# Swapping residues in a minibinder against a Microbacterium MarR-type protein

The target was the HTH marR-type domain-containing protein from Microbacterium.

Target sequence: MSTSSVPPPGDQVYAGLQRTDLRRSMSRFVDWATDIRLRRQIMKDCSFPSDNLIEFLVVNHLAFNGPMRPVDLANALSQSKTNISKVLKRVEEIGLIDRRSTDDDGRGVLVVLTAHGAQVGARIVARVGHDIDSVFELWDEEDVETLQRLMARLVSDLDAASIVRGRIAR

Starting binder sequence: MSEEELERHVREARRELRKAFEDHKRHDGDPGITEEELEQIIEESIAFFRAKVVKEGKDPLTGFQLALVFFVARVMEEAEAKQ

In silico complex, binder last:
Amino acid sequence: MSTSSVPPPGDQVYAGLQRTDLRRSMSRFVDWATDIRLRRQIMKDCSFPSDNLIEFLVVNHLAFNGPMRPVDLANALSQSKTNISKVLKRVEEIGLIDRRSTDDDGRGVLVVLTAHGAQVGARIVARVGHDIDSVFELWDEEDVETLQRLMARLVSDLDAASIVRGRIAR
Amino acid sequence: MSEEELERHVREARRELRKAFEDHKRHDGDPGITEEELEQIIEESIAFFRAKVVKEGKDPLTGFQLALVFFVARVMEEAEAKQ
Repeated sequence: MSTSSVPPPGDQVYAGLQRTDLRRSMSRFVDWATDIRLRRQIMKDCSFPSDNLIEFLVVNHLAFNGPMRPVDLANALSQSKTNISKVLKRVEEIGLIDRRSTDDDGRGVLVVLTAHGAQVGARIVARVGHDIDSVFELWDEEDVETLQRLMARLVSDLDAASIVRGRIAR
Repeated sequence: MSEEELERHVREARRELRKAFEDHKRHDGDPGITEEELEQIIEESIAFFRAKVVKEGKDPLTGFQLALVFFVARVMEEAEAKQ
């Protein structure tokens, strides 16, 4: 018995059809979340102190997620180690981040926001929050809470599966 | 984490939030919030810090950095409400 590049078995076709709407919705959400025009508009609305998108994304990630190692930022932003090092130097030079050594096990350096970086980060969080609140304005509160719970479960399951980052970045 | 260790981190976080506020005043000007409002926002930020560390299991540095962003957002919100 051979698998063929001619038409797939009927079961594979049916599985694909069953998940088309979910996959399409996830794809559209990712498109929205990563839209460069939206990101640049947020940068302008926040008066971000540079016009470099990757510098903005560093501050954005730290504001939402807390301290990160440089390697984790590189992975999260799909940047080389060399490029993330250059970006972090620039963000540090403009006063938005600092470096902290870990005291407990010598894991190296964490990138943290300075007080000024937290001010910029808070503007980003508020601006993004405005868009999100707008989207849910006419939703029933119960539906928003359900979505939040299901999204948290999805993110947790994706992290556990280590599909892209967790197992590889380990 | 022991309760004693948590309270040490809380005391440090409280001190660092107040320092961040004073640094902001020196560099960016007085946001116009009262000491009473500042104390309320600090206590909200500490409650947020505790929730991140205790309920969500974040390490204290992560909990504090998220609390600092929360703190700054609350100060800005309060200052804007006065205009």

All structures and outcomes here were computed, and none was verified by measurement.

## Trial 1: T62I/L66Q

Making T62I/L66Q in the binder's third helix was predicted to impair binding. Ile62 lay against target Pro67, as threonine had, but Gln66 only grazed the target's Asn65 and Gly66, where leucine had nestled. Binder Leu61 also lost contact with target Pro67. Giving up leucine's nonpolar surface may have been the cost, though neither swap was tested alone. The starting design stayed.

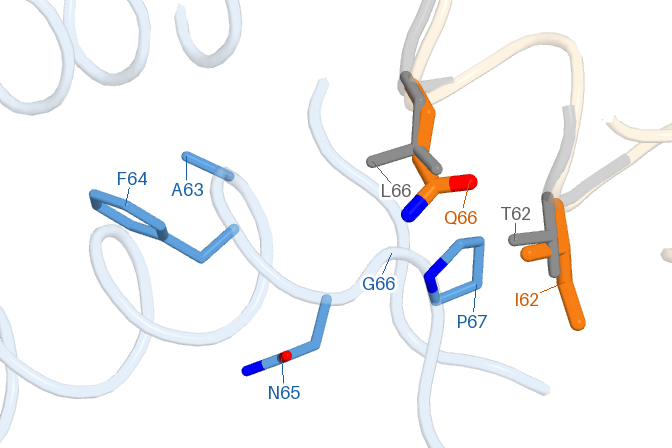
T62I/L66Q near target Asn65, Gly66 and Pro67, with old side chains in gray, new ones in orange and target residues in blue. The close-ups each come from a single predicted structure, whose polar contacts are dashed; the text counts only contacts that most of the models share.

## Trial 2: D23E/D28G

With D23E/D28G in the first helix, predicted binding improved. Binder Asp23 had made no lasting contact, whereas glutamate, one carbon longer, reached target Ala115. Position 28 only brushed target Gln119, before and after. The extra reach at 23 seemed the likelier explanation, and both swaps were carried forward.

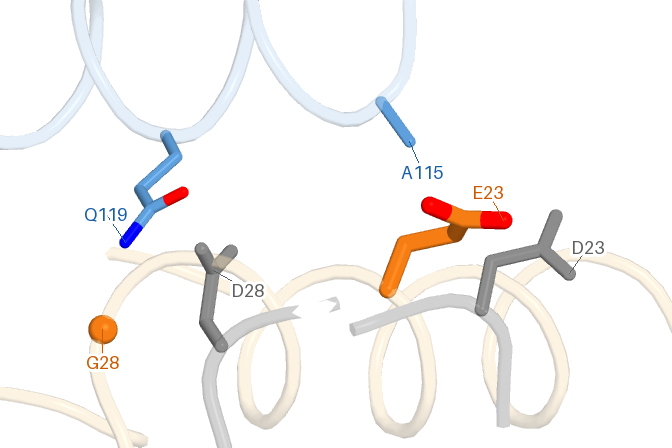
D23E/D28G beside target Ala115 and Gln119.

## Trial 3: G28E/V72A

The pair G28E/V72A was expected to enhance affinity. Where glycine had offered no side chain, the binder's negatively charged Glu28 formed a salt bridge with target Arg123. On the third helix, the smaller Ala72 kept valine's contact with target Gln119 but eased away from Ala122. Binder Gln65 also gained a hydrogen bond to the backbone of target Leu62. The charge pairing, a better-seated helix or both could have helped, and the pair was kept.

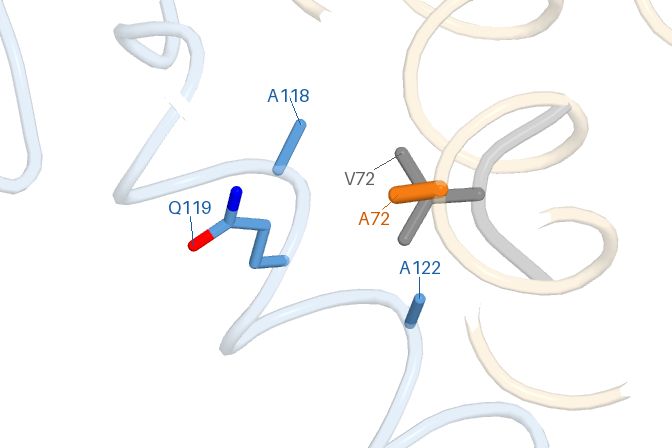
V72A with target Ala118, Gln119 and Ala122.

## Trial 4: L68F/A73R

A design carrying L68F/A73R was predicted to bind worse than the best design so far. Both third-helix positions touched more of the target: Phe68 added Ala115 to leucine's contact with Ala118, and Arg73 stretched across Ala122 and Ala126, where alanine had hardly reached. However, binder Glu23 and His27 lost their respective contacts with target Ala115 and His116. The added bulk may have displaced the first helix. Neither swap was kept.

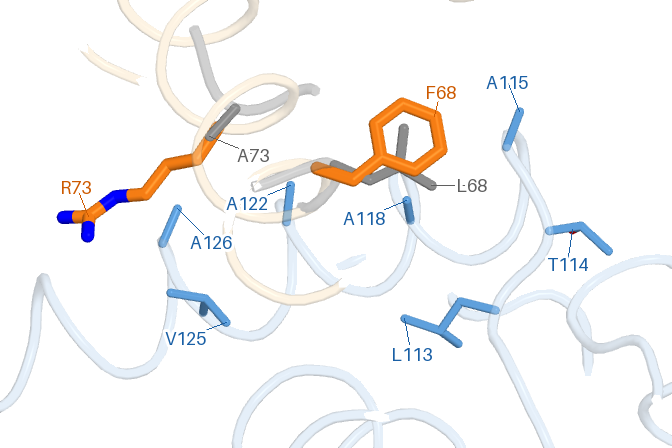
L68F/A73R along target Ala115, Ala118, Ala122 and Ala126.

## Trial 5: H24F

The single swap H24F was predicted to boost binding. In the binder's first helix, His24 had touched target Gln119 and hydrogen-bonded to it. Phe24 stayed against Gln119, now with a backbone hydrogen bond, and also covered target Ala115. Nearby, binder Glu28 gained contacts with target His116 and Gln119. A nonpolar ring of this size probably suited alanine's methyl group better than polar histidine did. This became the best design so far.

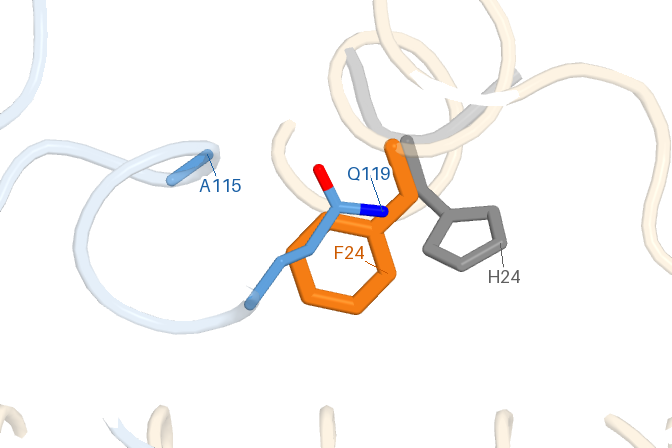
H24F next to target Ala115 and Gln119.

## Trial 6: F24L/M76Y

After F24L/M76Y, predicted binding was sharply reduced. Binder Leu24 still met target Ala115 and Gln119 but lacked the backbone hydrogen bond. On the third helix, Met76 had rested against target Ala122 and Arg123, while Tyr76 merely skimmed Gln119. Binder Glu28 lost its salt bridge as well. A rigid ring may have fitted poorly where flexible methionine had lain, although either swap could have contributed. Both were dropped.

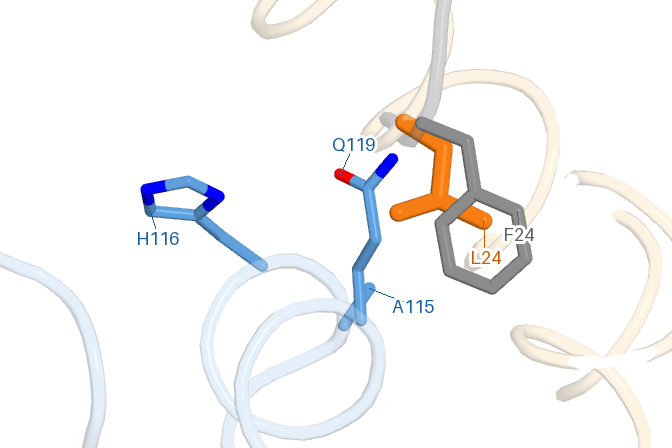
F24L facing target Ala115, His116 and Gln119.

## Trial 7: E28V/A73I

E28V/A73I left predicted binding essentially unchanged. Short, uncharged Val28 gave up the binder's salt bridge to target Arg123 and its contact with His116. Meanwhile, Ile73 settled against target Ala122 and Val125, nonpolar surface that alanine had left mostly unused. A gain at one site may have offset a loss at the other. The best design so far kept Glu28 and Ala73.

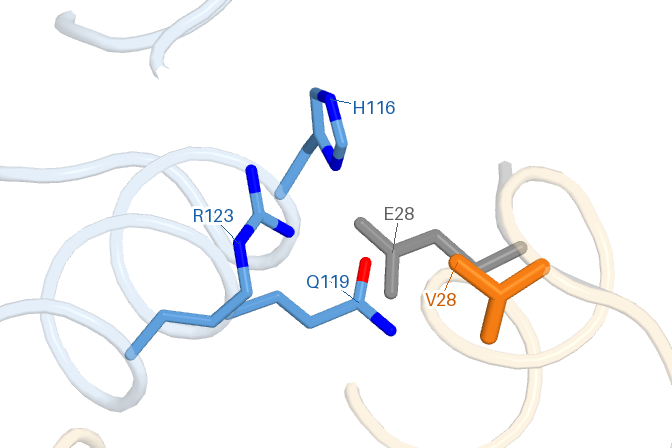
E28V with target His116, Gln119 and Arg123.

## Trial 8: F24W/H27L

Together, F24W/H27L were expected to reduce affinity. Binder Trp24 retained contact with target Ala115 and Gln119, and hydrogen-bonded to the Ala115 backbone in place of Gln119. Leu27 touched target His116, as histidine had. Their neighbors shifted, though: binder Glu23 left Ala115, and Glu28 no longer lay snugly against His116 and Gln119, despite a new hydrogen bond to the latter. Tryptophan's larger ring may have crowded the site. The pair was set aside.

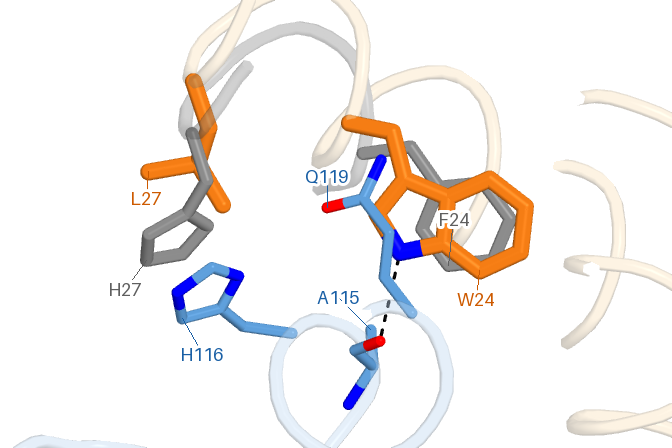
F24W/H27L near target Ala115, His116 and Gln119.

## Trial 9: F24Y/Q40E

The swaps F24Y/Q40E were predicted to diminish binding. Binder Tyr24 still touched target Gln119 but lost the backbone hydrogen bond and the contact with Ala115. Position 40, on the binder's second helix, had no stable target contact as either residue. That pointed toward tyrosine without isolating it, and neither swap went forward.

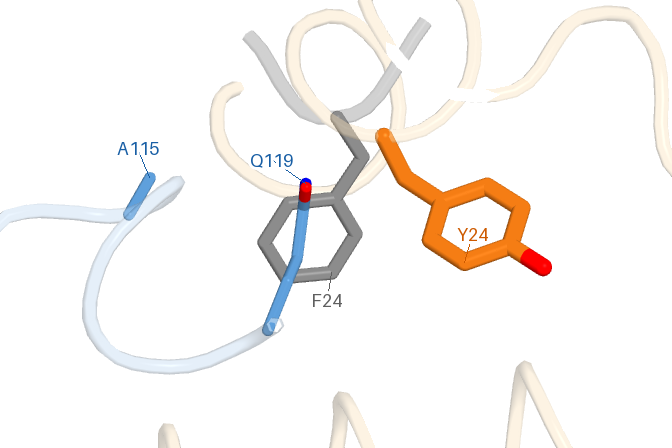
F24Y beside target Ala115 and Gln119.

## Trial 10: F24Y

On its own, F24Y was also predicted to impair binding. The ring again lost target Ala115, the backbone hydrogen bond disappeared, and binder Glu28 drew away from target His116 and Gln119. Tyrosine adds only a hydroxyl to phenylalanine, so that group's length or polarity was presumably hard to accommodate. Phe24 stayed.

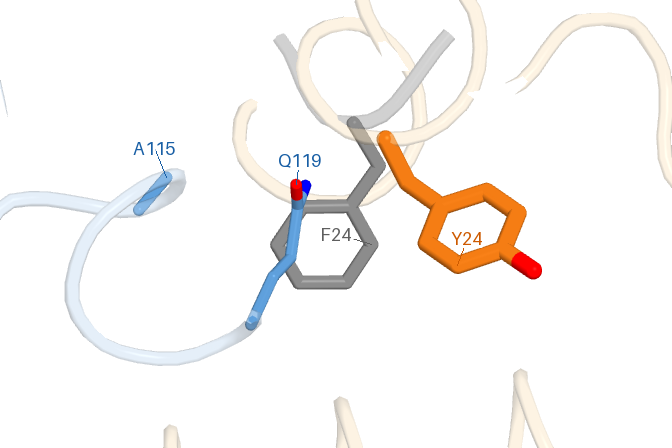
F24Y with target Ala115 and Gln119.

## Trial 11: A72V/A73D

With A72V/A73D, the design was predicted to bind far worse. In the best design so far, Ala72 only grazed target Ala118, Gln119 and Ala122, and restoring valine firmed up those contacts. Asp73, like alanine, made little contact, but it put a charge near target Ala122 and Ala126. Binder Phe24 lost target Ala115 and its hydrogen bond to Gln119. An unpaired charge by nonpolar surface, or valine propping the helices apart, could have been responsible. Both swaps were discarded.

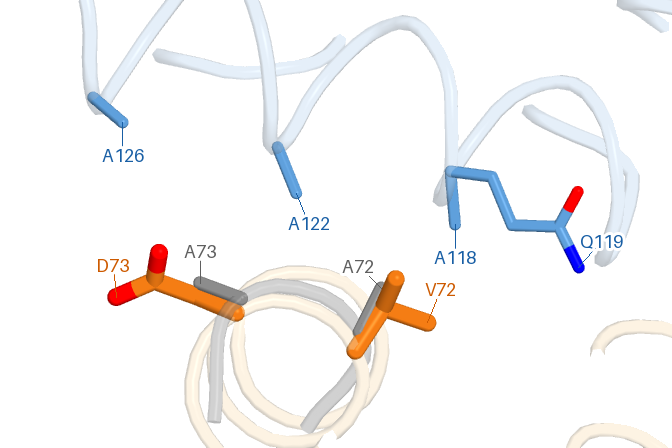
A72V/A73D opposite target Ala118, Gln119, Ala122 and Ala126.

## Trial 12: L61F/L68E

L61F/L68E was expected to reduce affinity greatly. On the binder's third helix, Phe61 kept only a glancing contact with target Pro67, where leucine had fitted closely. Glu68 touched target Ala115 as well as Ala118, but neither methyl group could balance its charge. Binder Phe24 again lost Ala115 and its hydrogen bond. Poor shape at 61 and misplaced charge at 68 were both plausible causes, and the leucines were retained.

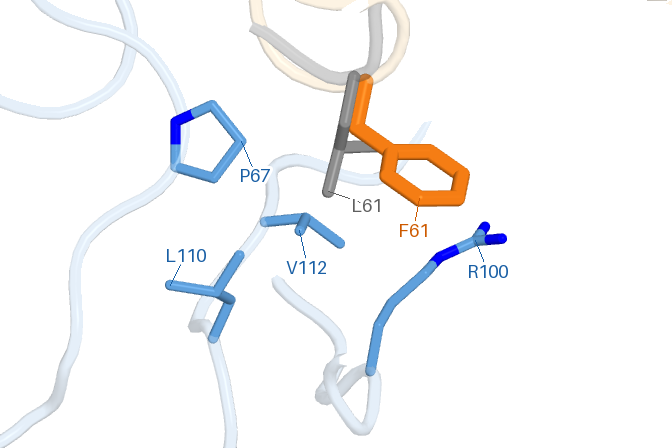
L61F among target Pro67, Arg100, Leu110 and Val112.

## Trial 13: F24Y/H27E

Combining F24Y/H27E reduced predicted binding. This time binder Tyr24 touched both target Ala115 and Gln119, though without the backbone hydrogen bond. Glu27 kept histidine's contact with target His116 and added a hydrogen bond, but binder Glu28 lost His116 and its salt bridge to target Arg123. The new bond apparently did not make up for those losses, and the pair was dropped.

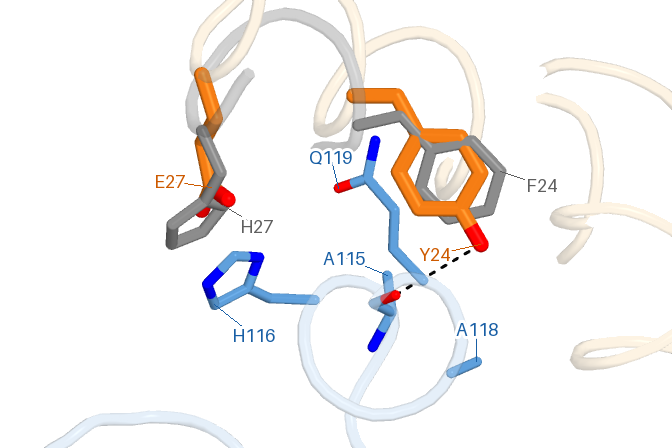
F24Y/H27E near target Ala115, His116 and Gln119.

## Trial 14: F24Y/H27L

The F24Y/H27L variant was predicted to bind worse. Binder Tyr24 met target Ala115 and Gln119 and hydrogen-bonded to the Ala115 backbone, while Leu27 stayed against target His116. As in the tryptophan trial, binder Glu28 traded its close fit against His116 and Gln119 for a hydrogen bond to Gln119. Rings larger than phenylalanine seemed to unsettle this neighbor. Neither swap was adopted.

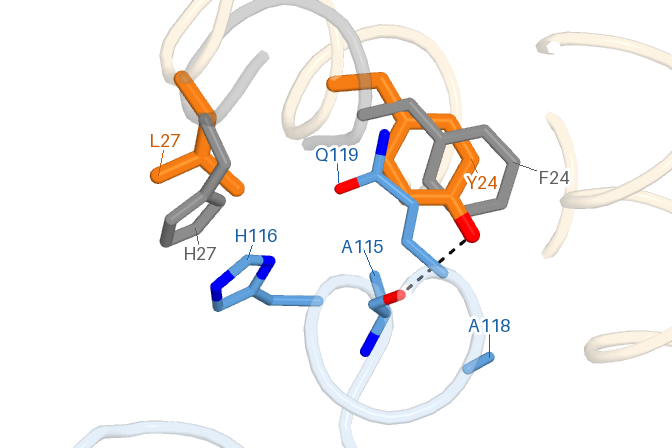
F24Y/H27L beside target Ala115, His116 and Gln119.

## Trial 15: L68N

The lone swap L68N was predicted to diminish binding severely. Binder Asn68 still touched target Ala118, but with a polar amide in place of leucine's hydrocarbon. On the first helix, Phe24 lost target Ala115 and its hydrogen bond to Gln119, and Glu28 lost target His116. Leu68 therefore probably both covered Ala118 and helped position the first helix, and it stayed.

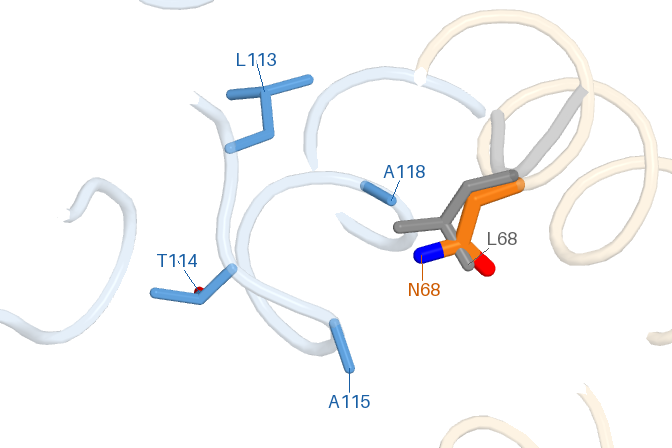
L68N with target Leu113, Thr114, Ala115 and Ala118.

## The final design: D23E/H24F/D28E/V72A

The overall best design came from trial 5 and was predicted to bind far better than the start. It carried D23E/H24F/D28E/V72A, with position 28 having passed through glycine.

Final binder sequence: MSEEELERHVREARRELRKAFEEFKRHEGDPGITEEELEQIIEESIAFFRAKVVKEGKDPLTGFQLALVFFAARVMEEAEAKQ

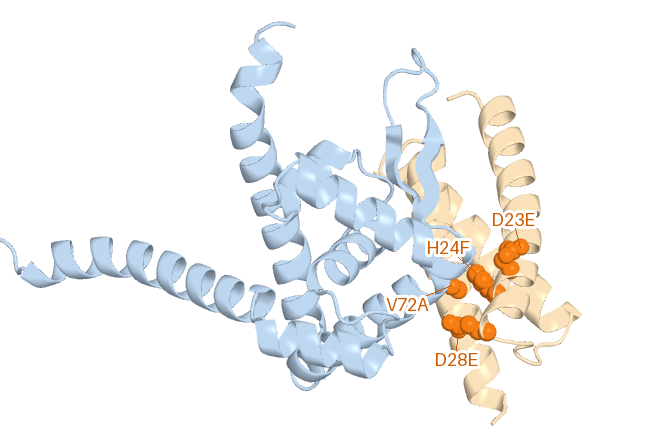
The final complex, with the target in pale blue, the binder in pale orange and side chains that differ from the start as orange spheres.

## What this target wants from a binder

The predictions favored a largely nonpolar face on the binder's third helix. Leu61, Thr62 and Leu66 lined the target's Asn65 to Pro67 stretch, while Leu68, Val69 and Met76 covered target Ala118, Ala122 and Arg123. Binder Gln65, never swapped, supplied hydrogen bonds to the backbone of target Leu62 and Leu113. Small alanine at binder position 72 was favored, though only ever tested alongside another swap.

On the first helix, the clearest preference was for phenylalanine at 24, against target Ala115 and Gln119. Around it, Glu23 reached target Ala115, His27 met target His116, and Glu28 paired with target Arg123. Losing that salt bridge was tolerated in a design that also had nonpolar isoleucine at 73.

Single swaps argued against tyrosine at binder position 24 and, strongly, against polar asparagine at 68. Paired swaps suggested, less certainly, avoiding leucine or tryptophan at 24, aromatic rings at 61, 68 and 76, glutamine at 66, and charges at 68 or 73. Across these trials, new local contacts tended not to improve predicted binding when the first helix lost its fit against the target.